Side-chain edits in a minibinder against a DUF294 domain-containing protein

The binder covered a helical surface of a DUF294 domain-containing protein, where a patch of leucines and methionines was bordered by glutamates and glutamines. All structures and binding effects described here were computed, and experiments would be needed to confirm them.

Target sequence: MAWSATTITSVNLINDVIPKLKTVEFILQGKLQQAIDHGPSAENRTKYQLLQQEFELELLMIQMNLEHLLHRYTQDLQPTAGRLDNKVLDLDDNERVAITAVYQLYERVCAITTKL

Starting binder, 63 residues: VARRFIERFREILRKLIRNGSGGADELKAILSEVESLDLEEAARFLTSPALQRRIERIMERRR

In silico complex, binder last:
Amino acid sequence: MAWSATTITSVNLINDVIPKLKTVEFILQGKLQQAIDHGPSAENRTKYQLLQQEFELELLMIQMNLEHLLHRYTQDLQPTAGRLDNKVLDLDDNERVAITAVYQLYERVCAITTKL
Amino acid sequence: VARRFIERFREILRKLIRNGSGGADELKAILSEVESLDLEEAARFLTSPALQRRIERIMERRR
């Protein structure tokens, strides 16, 4: 694991973690869904359907924990005078695991898009 | 919001159990626990560290 129990800042969350989540959502609803709907064989369509279901569960768990984090740190994540203050976030173990899961899920989802 | 999240979670688990390549017994246990809880209890359960670890172990074995 390249990323783990390190310091997480508001800039990291807004400019790295959240965009990665958006990319994952986009791929699952776009390219992966197209492979499920229009894939050339039943085996490939089933394979990608199972994979999407697993990714959706992982994403759902991340989103619920991240929503809690974003709600708790709403003021710290608001830009001040047109820029984001770079504050260290005080994360609990769940939140740290969720952020690590974002990086891992992003890498796996991007890897499969090279094969679609 | 919490109701939709819990409903989506149950839906995904049922699909994984039906089409699963492993972990079905553990997924069924989780589903049974969620179904025995009211809305607030289920929301707390779904964000618990214990559940997160159980799900992660299941997903790793399926990889």
């Amino acid at each position: 694991m390249a990323w783990s129990a390190t310091t997480i800042t508001s800039v990291n969350l807004i400019n790295d973690v959240i965009p990665k989540l958006k990319t994952v959502e986009f791929i699952l609803q776009g390219k992966l869904q197209q492979a499920i709907d229009h894939g050339p064989s039943a085996e490939n369509r089933t394979k990608y359907q199972l994979l999407q279901q697993e990714f959706e569960l992982e994403l759902l768990m991340i989103q619920m924990n991240l929503e809690h984090l974003l709600h708790r740190y709403t003021q710290d994540l608001q830009p001040t005078a047109g820029r984001l203050d770079n504050k260290v976030l005080d994360l609990d173990d769940n939140e740290r695991v969720a952020i690590t899961a974002v990086y891992q899920l992003y890498e796996r989802v991007c890897a499969i898009t090279t094969k679609l | 919001v919490a109701r939709r999240f819990i409903e989506r979670f149950r839906e995904i688990l049922r699909k994984l159990i039906r089409n699963g390549s492993g972990g079905a017994d553990e997924l069924k246990a989780i589903l049974s626990e969620v179904e025995s809880l009211d809305l607030e209890e289920a929301a707390r359960f779904l964000t618990s560290p214990a559940l997160q670890r159980r799900i992660e172990r299941i997903m790793e074995r399926r990889r």

Binder helices 1, 3 and 4 met the patch formed by target Leu57, Leu60, Met61 and Met64. Each design was made from and compared with the reference, the best binder up to that point. Edited residues always belonged to the binder.

The first design, S21F, replaced a loop serine that had no lasting contact with the target. Predicted affinity was far lower, and the binder could not be placed reliably. No lost contact at this position explained the result, though the loop may have needed a small or polar residue.

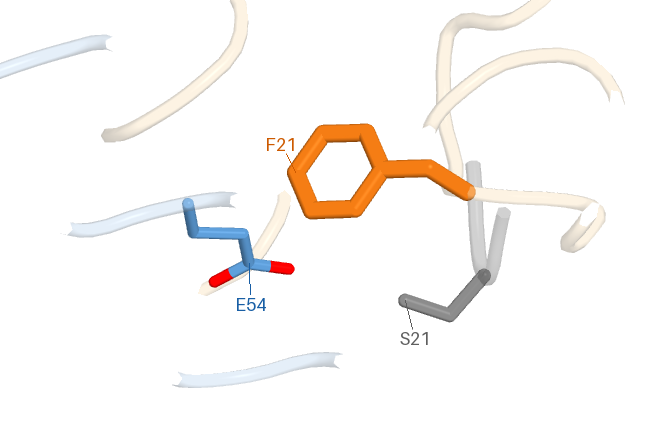
S21F is overlaid on the reference pose near target Glu54, with the old side chain gray, the new one orange and target residues blue. Here and below, any dashes link polar atoms that lie close in one sampled model; a bond that most other predictions lack is treated as absent in the text.

In F5Q+L16E+E56N, Phe5 had rested on target Leu60 and Met64, Leu16 had met target Gln53, and binder Glu56 had grazed target Gln104. Computed binding went down sharply, leaving no dependable bound arrangement. Removing two hydrophobic side chains from helix 1 was a plausible cause, but the edits could not be separated.

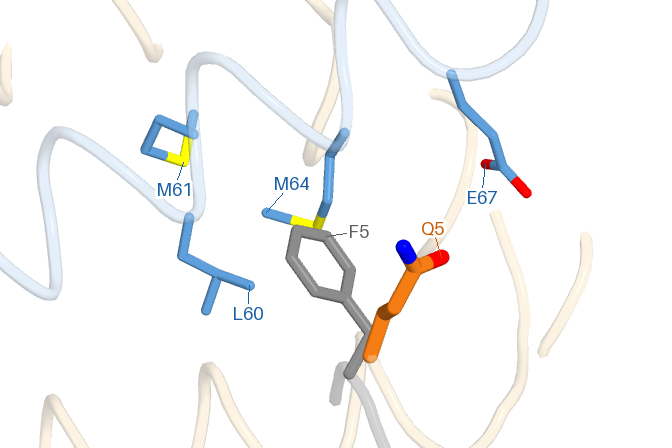
F5Q is shown with target Leu60, Met61, Met64 and Glu67.

R8K changed a helix 1 arginine that formed a salt bridge with target Glu56 and lay against target Leu60. The modelled interaction got stronger, and this design became the reference. Lys8 kept the Leu60 contact without the salt bridge, so that ion pair appeared dispensable. The contacts did not explain the gain itself.

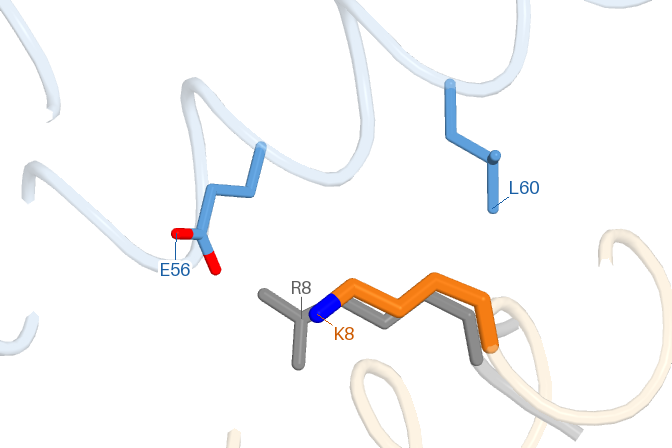
R8K is shown with target Glu56 and Leu60.

L16R+L46P+I55F followed. In the reference, Leu16 touched target Gln53, Glu54 and Leu57, Leu46 touched target Met64, and Ile55 touched target Leu57. The modelled interface deteriorated severely, and the binder's position became uncertain. Proline could have distorted helix 3, while the arginine or phenylalanine may have fitted poorly near target Leu57.

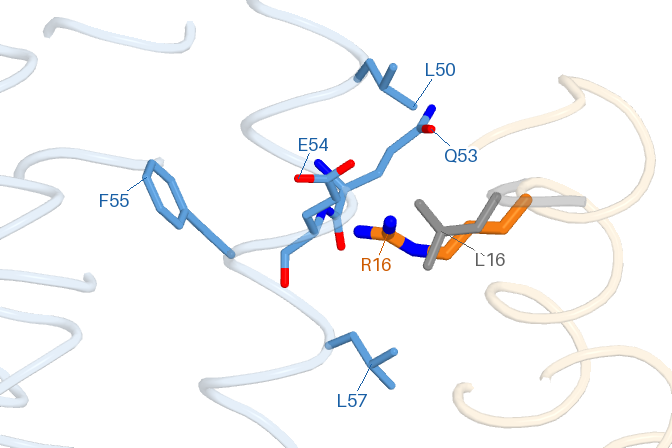
L16R is overlaid on the reference pose beside target Leu50, Gln53, Glu54, Phe55 and Leu57.

L46I exchanged the helix 3 leucine on target Met64 for its isomer. Predicted affinity was lower. Ile46 still reached Met64, while binder Gln52 gained contact with target Met61 and binder Leu16 lost target Glu54. Branching nearer the backbone may have shifted how the helices sat.

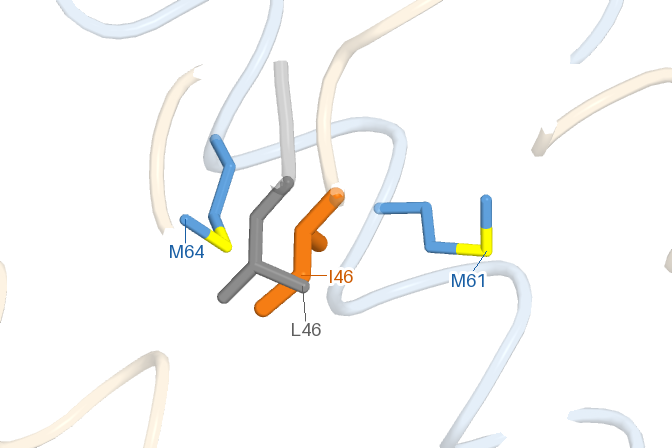
L46I is shown with target Met61 and Met64.

F9L+L16I+E56D altered Phe9, which spanned target Leu57, Leu60 and Met61, along with Leu16 on target Gln53, Glu54 and Leu57, and binder Glu56 at the edge of target Val97. Computed binding went down. Leu9 retained only Leu60, Ile16 lost Glu54, and Asp56 made no stable contact. Thinner coverage of the hydrophobic patch probably contributed, although no edit was isolated.

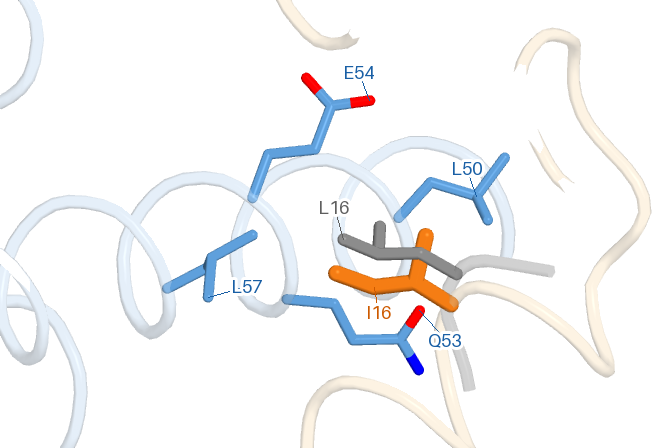
L16I is shown with target Leu50, Gln53, Glu54 and Leu57.

In L46E+I55A+R63K, Leu46 and Ile55 had covered target Met64 and Leu57, respectively, while Arg63 had paired with target Glu58 and lain against the like-charged target Arg108. The modelled interaction got much weaker, with no well-defined complex. Placing a charge beside Met64 and shortening a hydrophobic side chain could both have been costly.

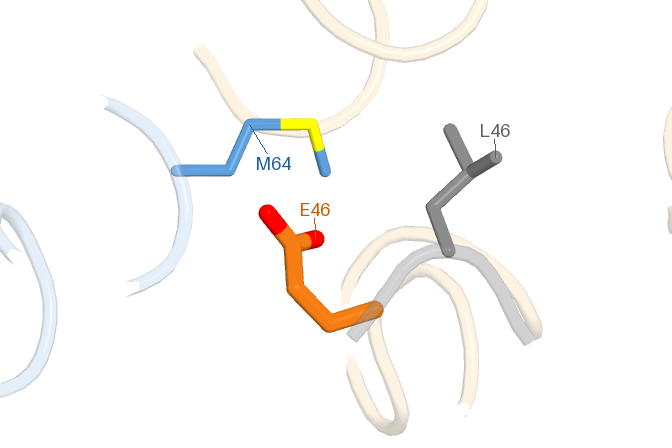
L46E is overlaid on the reference pose beside target Met64.

L16N changed only the helix 1 leucine that met target Gln53, Glu54 and Leu57. Computed binding fell steeply, and no reliable placement emerged. Asparagine is close to leucine in size but polar and less suited to helices, so either packing or helix stability may have suffered.

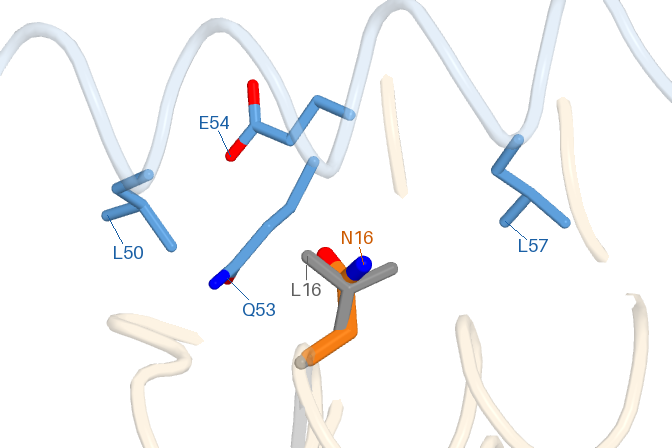
L16N is overlaid on the reference pose beside target Leu50, Gln53, Glu54 and Leu57.

Before F5Y+N19D+R62L, Phe5 contacted target Leu60, Met64 and Glu67, Asn19 hydrogen-bonded to target Gln53, and Arg62 formed a salt bridge with target Glu54. Predicted affinity was much lower after the edits. Tyr5 added a contact with target Gln63 and a hydrogen bond to Glu67, and Asp19 bonded to target Gln49 and Gln53. However, Leu62 only brushed Glu54, and binder Leu16 lost target Glu54 and Leu57. The new hydrogen bonds may have been outweighed by the lost salt bridge and a more negative binder facing an acidic surface.

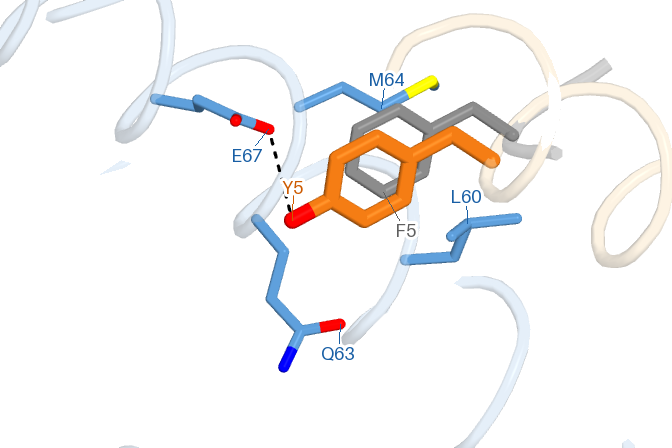
F5Y is shown with target Leu60, Gln63, Met64 and Glu67.

L16P again replaced the leucine beside target Gln53, Glu54 and Leu57. The modelled interface deteriorated greatly, and the bound geometry was unresolved. Proline lacks a backbone amide hydrogen and probably disturbed helix 1, besides removing leucine's packing.

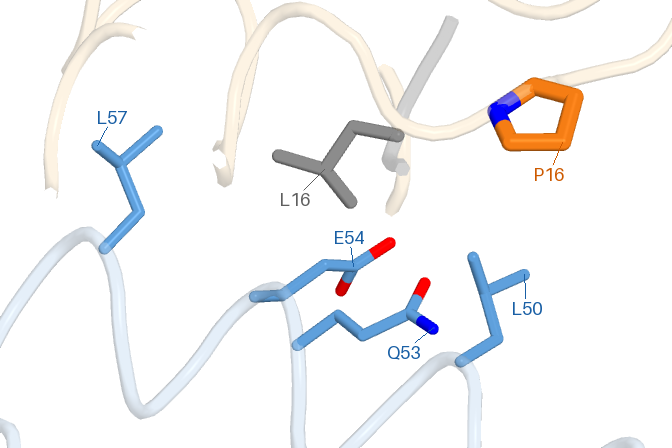
L16P is overlaid on the reference pose beside target Leu50, Gln53, Glu54 and Leu57.

I12K changed a helix 1 isoleucine lying against target Glu56 and Leu57. The modelled interaction got weaker. Lys12 kept both contacts, reached target Leu60 and formed a salt bridge with target Glu56, but binder Leu13 and Lys15 lost target Leu57 and Gln53, respectively. The ion pair apparently did not repay the loss of a compact hydrophobic side chain.

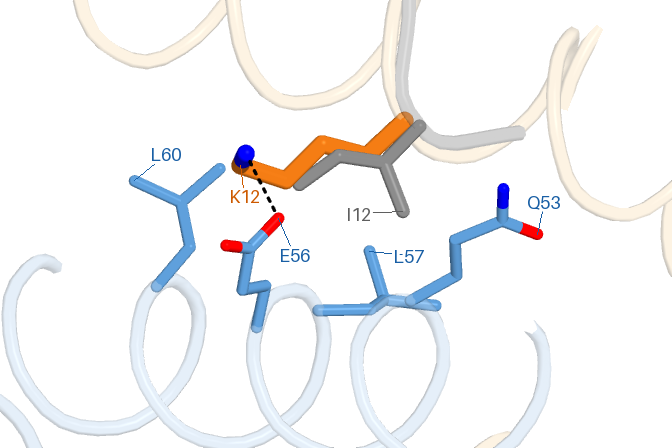
I12K is shown with target Gln53, Glu56, Leu57 and Leu60.

With L46Y, tyrosine replaced the leucine on target Met64. Computed binding went far down. Tyr46 still touched Met64, so the contacts offered no explanation, though the ring may have been too bulky for this site.

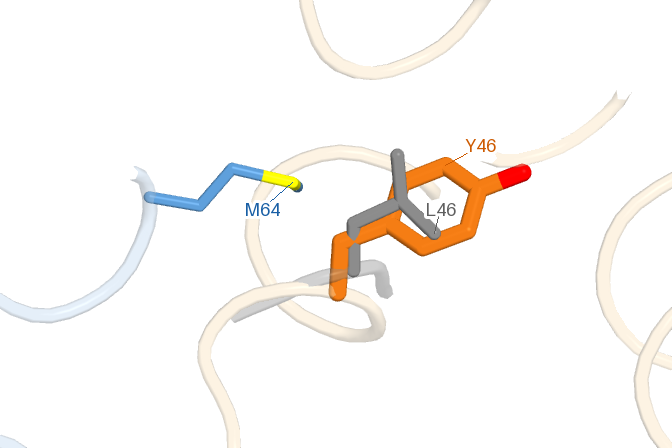
L46Y is shown with target Met64.

V1I+L46A+R63K involved Val1, which skimmed target Glu67, Leu46 on target Met64, and Arg63, which paired with target Glu58 near target Arg108. Predicted affinity was far lower. Ile1 remained marginal, Ala46 only grazed target Met61 and Met64, and Lys63 lost the salt bridge while staying near Arg108. Binder Gln52 gained target Met61, but binder Leu51 lost it and binder Leu13 lost target Leu57. Reduced packing and uncompensated charge repulsion were both plausible causes.

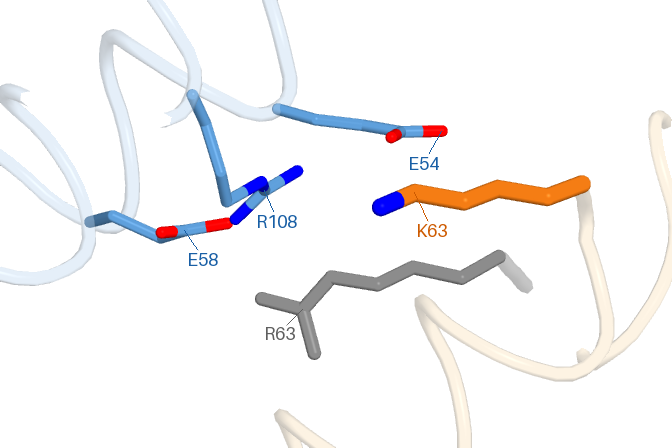
R63K is shown with target Glu54, Glu58 and Arg108.

V1S replaced the terminal valine at the fringe of target Glu67. Computed binding was essentially unchanged, and the reference was retained. Ser1 made no persistent contact, and binder Leu16 lost target Leu57, suggesting that neither original contact mattered much.

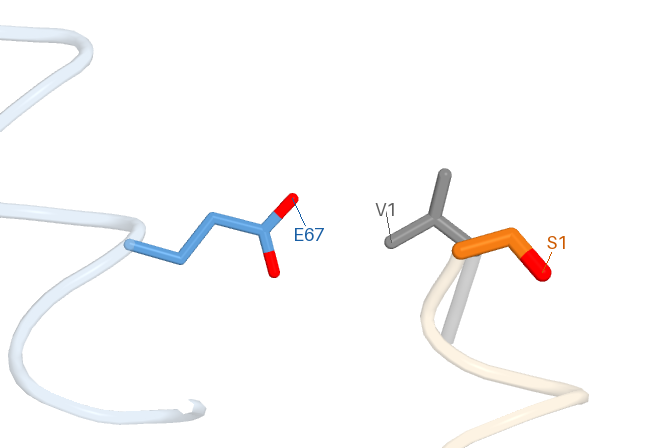
V1S is shown with target Glu67.

M59F changed a helix 4 methionine that lay across target Glu54, Leu57 and Glu58. The modelled interface improved, and the edit joined R8K in the reference. Phe59 kept the same partners, perhaps covering them better with its rigid ring. Elsewhere, binder Phe5 reached target Gln63, and binder Thr47 gained packing and a backbone hydrogen bond with target Asn65. Binder Leu13 and Leu16 lost target Leu57 and binder Lys15 lost target Gln53, consistent with a small shift of the binder.

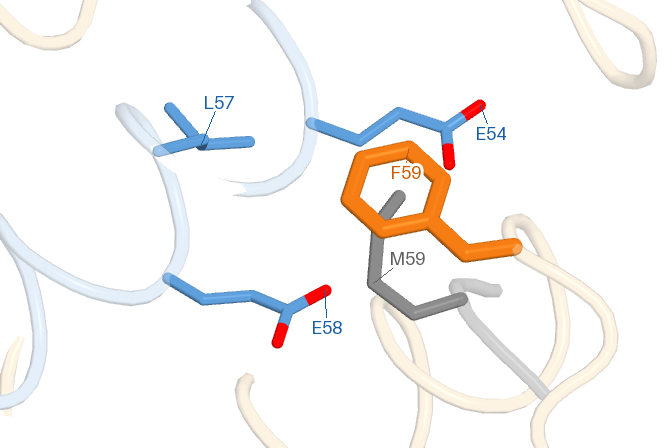
M59F is shown with target Glu54, Leu57 and Glu58.

L16H replaced a leucine that by then contacted only target Gln53. The modelled interaction got much weaker, and the binder had no trustworthy position. So large an effect from so limited a contact suggested that Leu16 also supported the binder's own fold.

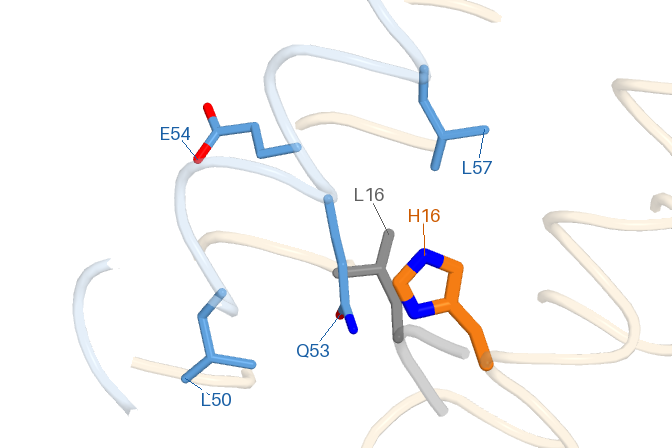
L16H is shown with target Leu50, Gln53, Glu54 and Leu57.

In L46I+E56Q+E60A, Leu46 had rested on target Met64, binder Glu56 had brushed target Gln104, and binder Glu60 had lacked a stable partner. Predicted affinity was higher, and all three edits were kept. Ile46 stayed on Met64, Gln56 hydrogen-bonded to Gln104, and Ala60 made no lasting contact. Because L46I alone had been unfavorable in an earlier reference, the gain may have come from the new hydrogen bond or the removal of two negative charges. Isoleucine might also have behaved differently with Phe59 present.

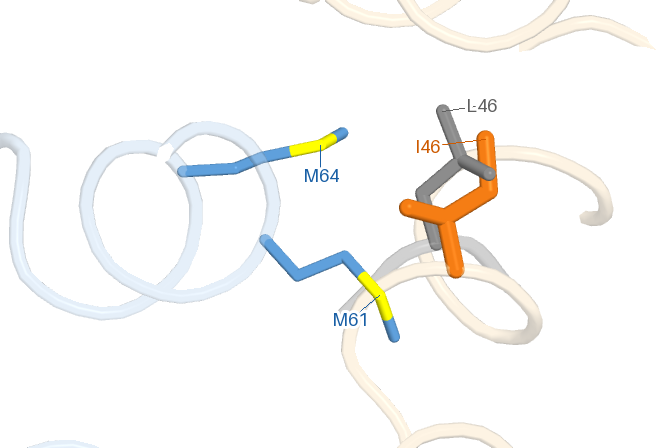
L46I is shown with target Met61 and Met64.

This last design, R8K+L46I+E56Q+M59F+E60A relative to the start, was the best overall. Its interface was modelled with confidence, and its predicted affinity was far higher than that of the starting binder.

Final sequence: VARRFIEKFREILRKLIRNGSGGADELKAILSEVESLDLEEAARFITSPALQRRIQRIFARRR

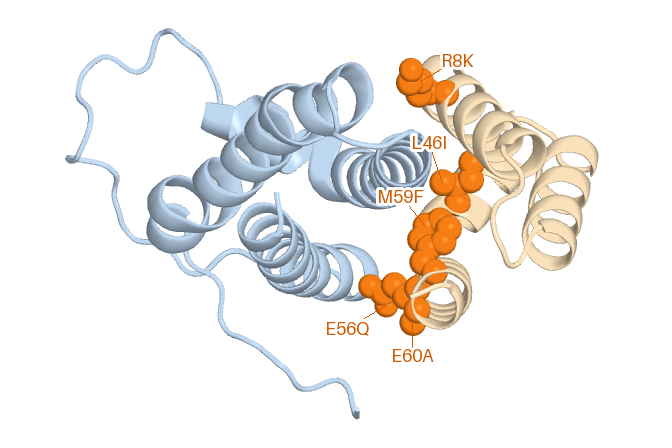
The final complex is shown with the target pale blue, the binder pale orange and side chains that differ from the start as orange spheres.

Overall, the predictions favored hydrophobic coverage of target Leu57, Leu60, Met61 and Met64. The binder supplied it with phenylalanines at positions 5, 9 and 59 and aliphatic side chains at 12, 46, 51 and 55, with leucine or isoleucine at 46 depending on context. Leucine was preferred at 16, and lysine over arginine at 8. Around this core, the favored binder placed Arg62 and Arg63 against target Glu54 and Glu58. It also made hydrogen bonds from Asn19 to target Gln53, from Gln56 to target Gln104, and from Thr47, through backbone interactions, to target Asn65 and Asn94. Most of these positions were never tested singly.

The predictions disfavored polar residues or proline at binder position 16, lysine at 12, phenylalanine at 21 and tyrosine at 46. Combined edits also argued, less directly, against shrinking the hydrophobic side chains, putting charge or proline at 46, or replacing the arginines at 62 and 63.